# Mutating a minibinder against a Hymenobacter outer membrane protein with a beta-barrel domain

Target sequence: MSQRVPSFYYLLVACCALSSCSVYAPMLPAAPQIRDKGQAEVQATSFLNGRWEAGATYSPLRHVLVRAAGGIKTDSRDTAYFRVHQYEVGLGGYYPLGKHWLVTGLGGYGQARSNRGYYQTFLFGNGYLVDFKANYRRVFGELSTSYYNSWVTLGLAYRLSKVDFTSLTYNGAPLGMSGMLREEAMLFARFGSEEGSLSWLGFQVSLGTTAVPRSRPEDQNTNPYAREYDHLRESRILMGASLIVYPHRLRKSFKPE

Starting binder: LSEHEKILLAMILGFLIAHVYIMYGKKAARRFYRRMKRLLRRIYGGELEEIFEFFDRVFDALD

Folding the sequences together gives this model.
Amino acid sequence: MSQRVPSFYYLLVACCALSSCSVYAPMLPAAPQIRDKGQAEVQATSFLNGRWEAGATYSPLRHVLVRAAGGIKTDSRDTAYFRVHQYEVGLGGYYPLGKHWLVTGLGGYGQARSNRGYYQTFLFGNGYLVDFKANYRRVFGELSTSYYNSWVTLGLAYRLSKVDFTSLTYNGAPLGMSGMLREEAMLFARFGSEEGSLSWLGFQVSLGTTAVPRSRPEDQNTNPYAREYDHLRESRILMGASLIVYPHRLRKSFKPE
Amino acid sequence: LSEHEKILLAMILGFLIAHVYIMYGKKAARRFYRRMKRLLRRIYGGELEEIFEFFDRVFDALD
């Protein structure tokens, strides 16, 4: 009788619990919903697993965007831990198309420190602690397109990221992998009314993917760390929900037309 | 409040409840929900009671 949890949620939790996950933690694409100078959005995102992101995007000049965001996961369990802190900054632009379409582009840079550990058990096993530590940098480009009305925005974002490991160790020993290229996509729906007392507030659900394009063969493994390389290159599905605040809509002295 | 704004608040409340439940357990999530319900009743009076009935049923189904 205790199995009343929705099947999708149960499957997602089970997949995460059963798979070895990469030390790489992608940040969610921005896809800012900014259409004019002086507009801004602040977002806080939960991935419902203890990982958080927060970010802000602002238009200081017409068609110009600036962005800063950070992500953190600090949860630690006796049998497993995953600790990440990272940030990114970006510059770009936006262009409204007609009354209902928005296109945005961003390019940027970020840094991350990521530690991941779990206890590896073999059959009848001598268990031992597995410990990945990574510092990496990201350079990324992002494009987004969205369709909106006064209540709902639906959109897509695509991000190409070059990840360079400045350090990467497995149980203290350096791994030889210097980096990877990642394709990252997001489909999202954002809700919020442009009118009324809550126009400063929004809610977004996001479904994202990250993958290494064009797999490099590790299949005939002369590499003693082939499994670890494959884990670093794993494709993943991401789900998140975000609270959005539009600071430009909070002014007490807003002047109606 | 418009119907869209009520739906927005329900989505946000559900998201926050789910977050607290996953991170801190059922007891903390119920406590958080009770506090938020009290606050939202203070701000909006009885406009949100259908939303509260829905979440009350969700917590009852969870034990």

Every structure and binding outcome here is computed rather than measured.

## I22Q and F55Y

Q: Binder I22 grazes target L48, while binder F55 makes no lasting contact. Do I22Q and F55Y weaken or strengthen the grip?

A: They strengthen the predicted grip, making this the working design. Q22 hydrogen-bonds to the target's L48 backbone, which isoleucine's side chain cannot do, and Y55 stays off the interface. The new bond may outweigh two lost contacts, binder H19 with target S46 and binder M23 with target G50, though neither mutation is tested alone.

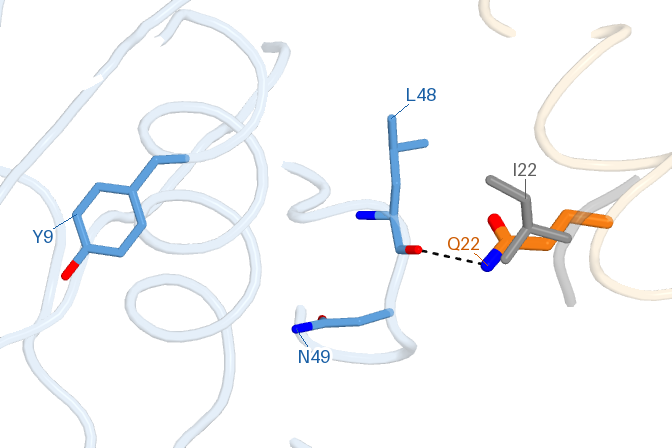
I22Q near target L48 and N49, with the old side chain gray, the new one orange and target residues blue. In every panel, a dashed line is a polar contact in that particular model; the description keeps to bonds found in a majority of the models.

## E5Q and F15P

Q: In the binder's first helix, E5 hydrogen-bonds to the backbone of target S197 and L198, and F15 rests against target S46, F203 and A241. Should E5Q with F15P keep, gain or lose binding?

A: A large loss is predicted, with no reliable bound structure. Proline removes the aromatic ring and probably distorts the helix, while glutamine gives up a charge suited to backbone NH groups.

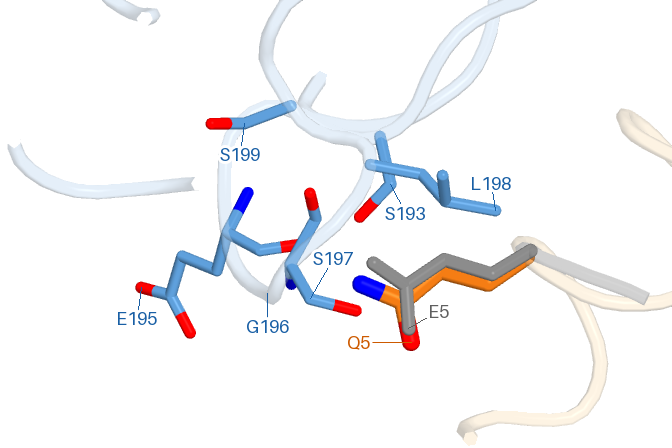
E5Q overlaid on the earlier pose, near target S197 and L198.

## L1A and Q22V

Q: Binder L1 brushes target S197 and L198, and Q22 bonds to the target's L48 backbone. Are L1A and Q22V favourable or unfavourable?

A: Unfavourable, the prediction says. Neither new residue holds a contact, although binder F15 gains one with target L243. Losing glutamine's reach and hydrogen bond is a plausible cause.

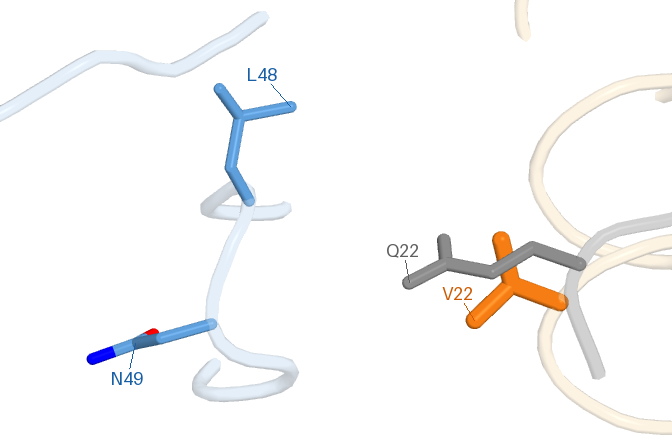
Q22V beside target L48 and N49.

## I7Y and F15Y

Q: Binder I7 leans on target W151, and F15 on target S46, F203 and A241. How does binding compare after I7Y and F15Y?

A: It is predicted to be tighter, so both enter the working design. Y7 offers W151 an aromatic partner, while Y15 keeps the packing on F203 and A241 and hydrogen-bonds to S46 and the A241 backbone. Binder M11 also reaches W151, and binder H19 regains its S46 bond. Either tyrosine could be responsible.

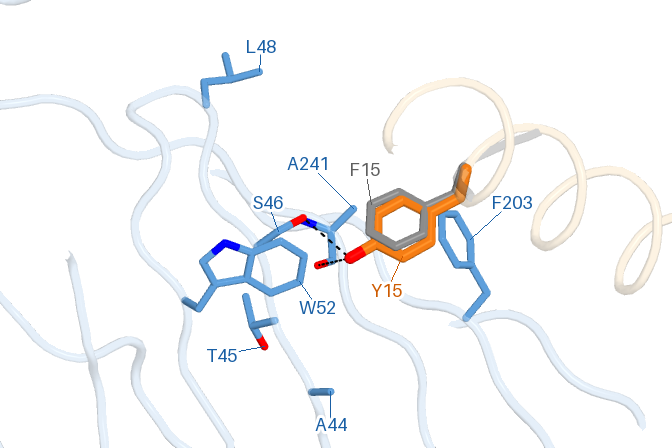
F15Y among target S46, F203 and A241.

## H4N, E5D and I43R

Q: Binder H4 touches target W151, E5 holds the target's G196–L198 loop, and I43 in the second helix has no stable contact. Do H4N, E5D and I43R loosen or tighten the grip?

A: Neither: predicted binding is essentially unchanged, and the working design stays. N4 still meets W151, and R43 only skims target K255. D5 keeps touching L198 and trades the backbone bonds for one to target S193, suggesting that a shorter acid can also serve.

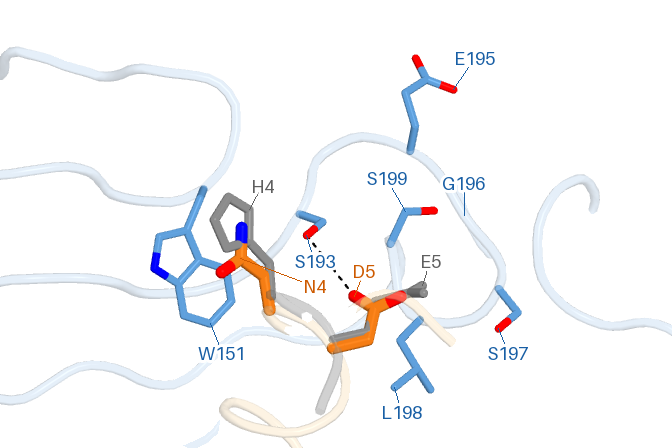
E5D and H4N near target W151, S193 and L198.

## L8V and I12R

Q: Binder L8 nestles among target W151, G192, L201, G202 and F203, and I12 meets target L201, F203 and L243. What should L8V with I12R do to binding?

A: Binding is expected to drop sharply, and no dependable pose emerges. Arginine brings a charge to a greasy patch, and valine may be too short to fill leucine's place.

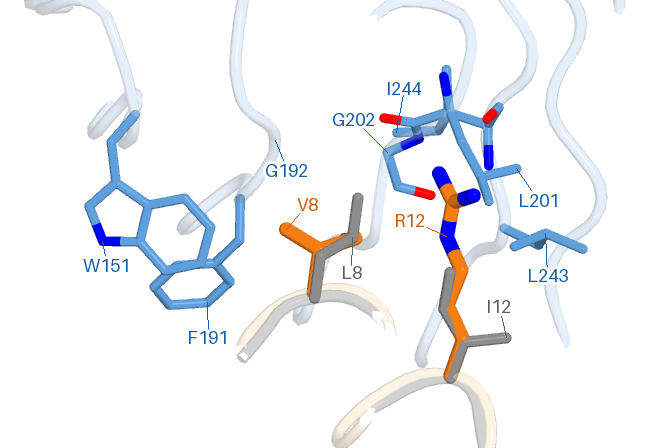
L8V and I12R overlaid on the earlier pose, near target W151, L201 and L243.

## L8V and M11I

Q: One helical turn from L8 and its hydrophobic patch, binder M11 lies against target W151, F191 and F203. Is L8V with M11I favourable?

A: It is strongly unfavourable in the model, which cannot place the binder with confidence. Both replacements branch close to the backbone, which may spoil both fit and helix stability. L8V appears in two large losses, but never alone.

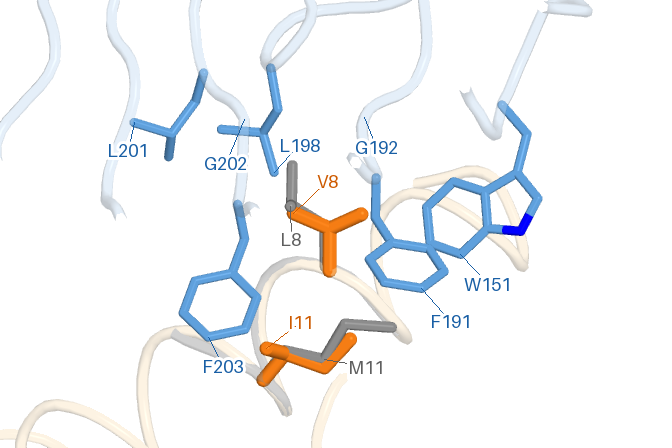
L8V and M11I overlaid on the earlier pose, near target W151, F191 and F203.

## M11V and Y15L

Q: Binder M11 and Y15 both contact target F203, and Y15 bonds to target S46 and A241. How does M11V with Y15L compare with the working design?

A: Predicted binding is far weaker, with no trustworthy pose. Both side chains shrink, probably leaving the target's strands poorly covered.

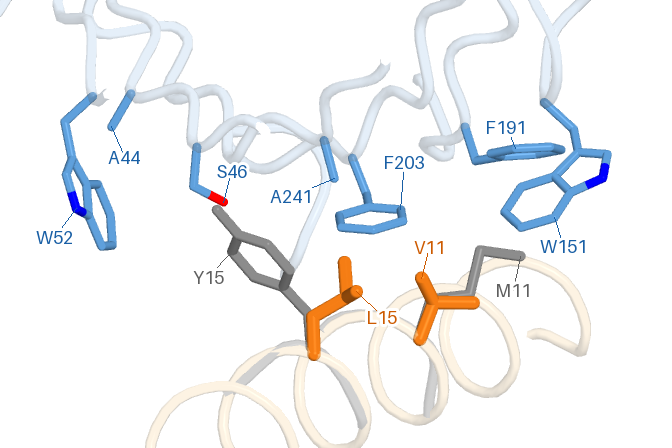
Y15L and M11V overlaid on the earlier pose, near target S46, F191 and F203.

## E5I, Y7W and Y15W

Q: Binder E5 bonds to the target's S197–L198 backbone, Y7 meets target W151, and Y15 sits by target S46, F203 and A241. Do E5I, Y7W and Y15W weaken or strengthen the grip?

A: They greatly weaken the predicted grip, leaving the pose uncertain. Isoleucine cannot make glutamate's hydrogen bonds, and the tryptophans may be too bulky.

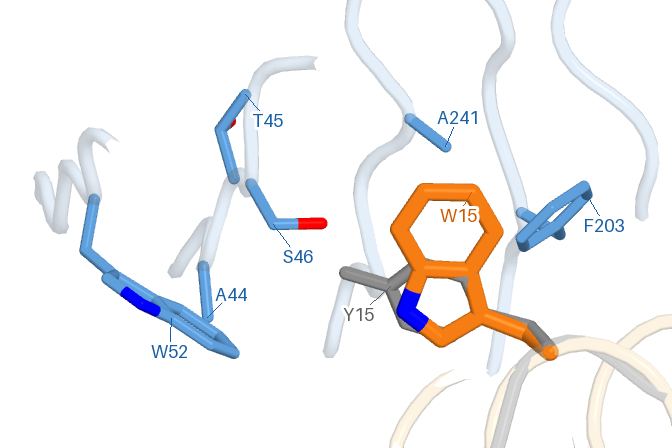
Y15W overlaid on the earlier pose, near target S46, W52 and F203.

## Y15F, H19N and K27E

Q: Binder Y15 and H19 both bond to target S46, H19 also touches target W52, and K27 in the second helix has no steady partner. Should Y15F, H19N and K27E keep, gain or lose binding?

A: A large gain is predicted, and all three join the working design. F15 packs against S46, F203 and A241, so tyrosine's hydrogen bonds appear dispensable. N19 keeps both of histidine's contacts, binder Q22 settles against target L48 and N49, and E27 stays off the interface. The compact asparagine may let the helix seat better, though the credit cannot be divided.

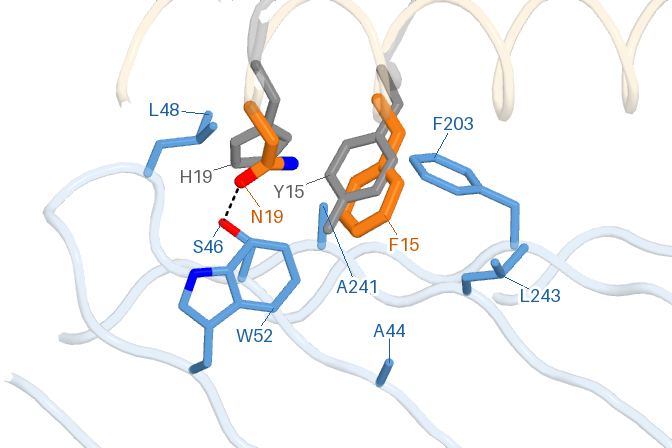
Y15F and H19N among target S46, W52 and F203.

## F15H and N19H

Q: Binder F15 covers target S46, F203 and A241, while N19 bonds to S46 and touches target W52. Are F15H and N19H favourable or unfavourable?

A: Highly unfavourable, by prediction. Both histidines bond to S46 and much of the packing survives, but binder Q22 loses its packing on target L48 and N49. Histidine may be too polar beside F203, or too large at binder position 19; an extra hydrogen bond does not ensure improvement.

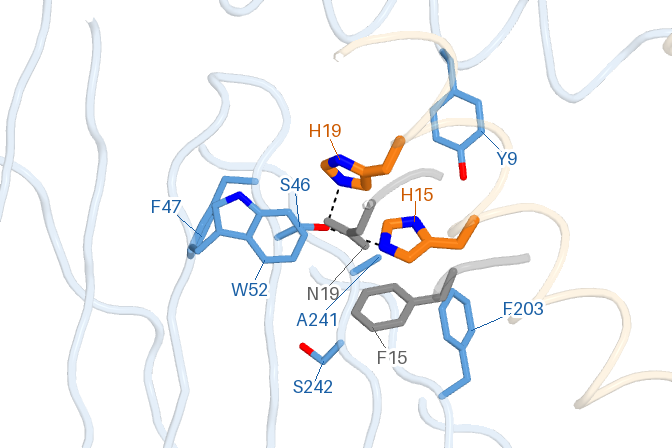
F15H and N19H near target S46, W52 and F203.

## E5Y and Q22Y

Q: Binder E5 holds target S197 and L198, and Q22 rests on target L48 and N49. How does the binder fare with E5Y and Q22Y?

A: It is modelled to bind much more weakly, with no convincing placement. Large rings may fit these target loops less well than flexible polar side chains.

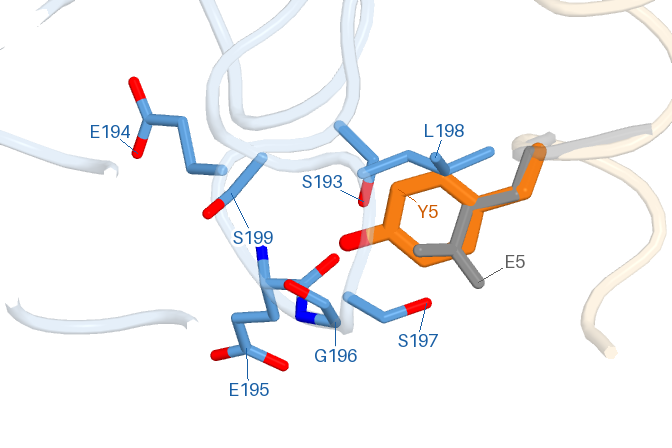
E5Y overlaid on the earlier pose, near target S197 and L198.

## M11Y and N19T

Q: Binder M11 contacts target W151, F191 and F203, and N19 contacts target S46 and W52. Do M11Y and N19T loosen or tighten the grip?

A: They loosen the predicted grip considerably. Y11 keeps all three partners, so its contacts explain little. T19 still touches W52 but loses the S46 bond, perhaps for lack of reach, and binder Q22 lets go of target N49.

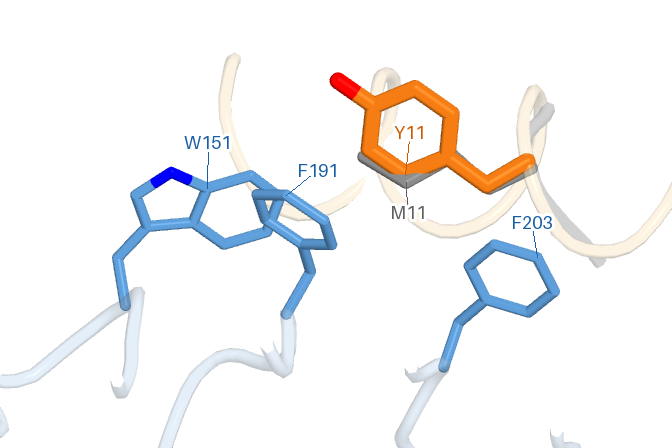
M11Y among target W151, F191 and F203.

## Y7I and N19H

Q: Binder Y7 lies against target W151, and N19 bonds to target S46 beside W52. Should Y7I with N19H keep, gain or lose binding?

A: A steep loss is expected. I7 still touches W151, but binder M11 no longer does, and H19 meets W52 without bonding to S46. Undoing these two earlier mutations suggests that at least one matters.

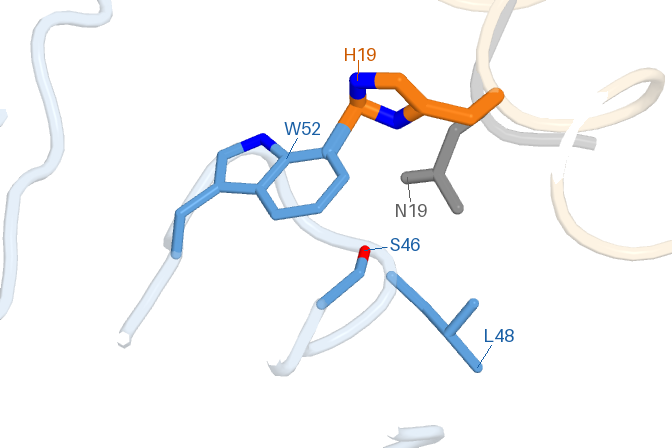
N19H beside target S46, L48 and W52.

## E5N and F15M

Q: Binder E5 bonds to the target's S197–L198 backbone, and F15 lies on target S46, F203 and A241. Is E5N with F15M favourable?

A: It is predicted to be very unfavourable, and the binder finds no reliable pose. Asparagine lacks the charge and methionine the flat ring, and either absence could be responsible.

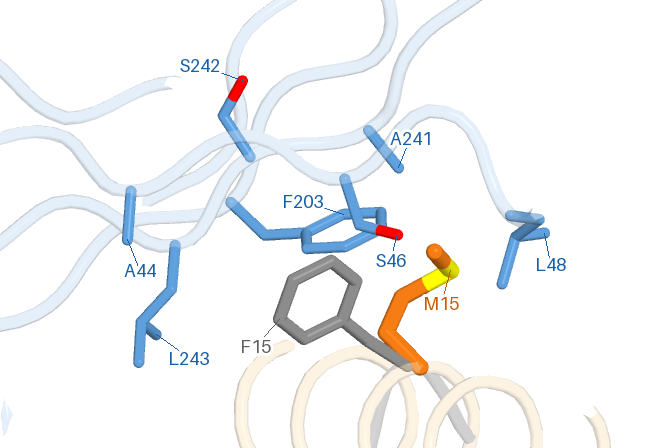
F15M overlaid on the earlier pose, near target S46, F203 and A241.

## What this target wants

The best design overall comes from the Y15F, H19N and K27E step. It differs from the start by I7Y, H19N, I22Q, K27E and F55Y, and is predicted to bind far better, with a confidently modelled interface.

Final binder: LSEHEKYLLAMILGFLIANVYQMYGKEAARRFYRRMKRLLRRIYGGELEEIFEFYDRVFDALD

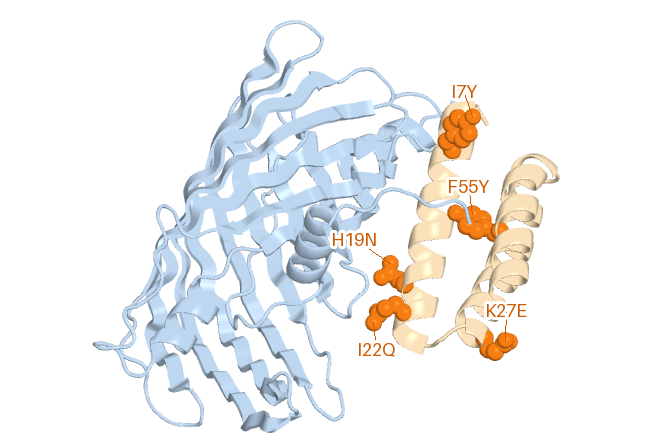
The final complex, with the target pale blue, the binder pale orange and side chains that differ from the start as orange spheres.

The predictions favor a binder whose first helix carries the interface. At its centre, hydrophobic L8, M11 and I12 cover the target surface around F191, L201 and F203. Binder position 15 suits phenylalanine, with tyrosine also workable. Binder Y7 and H4 rest on target W151, and binder L1 and L9 on target L198.

Polar side chains are favored on either side: an acid at binder position 5 for the target loop around S197, asparagine at 19 for target S46 and W52, and glutamine at 22 for target L48 and N49.

The predictions argue against proline in this helix, charge or shortened side chains in the hydrophobic centre, replacing phenylalanine or tyrosine at 15 with the other residues tried, and losing the acid at 5. Because the mutations come in groups, these are inferences about individual positions.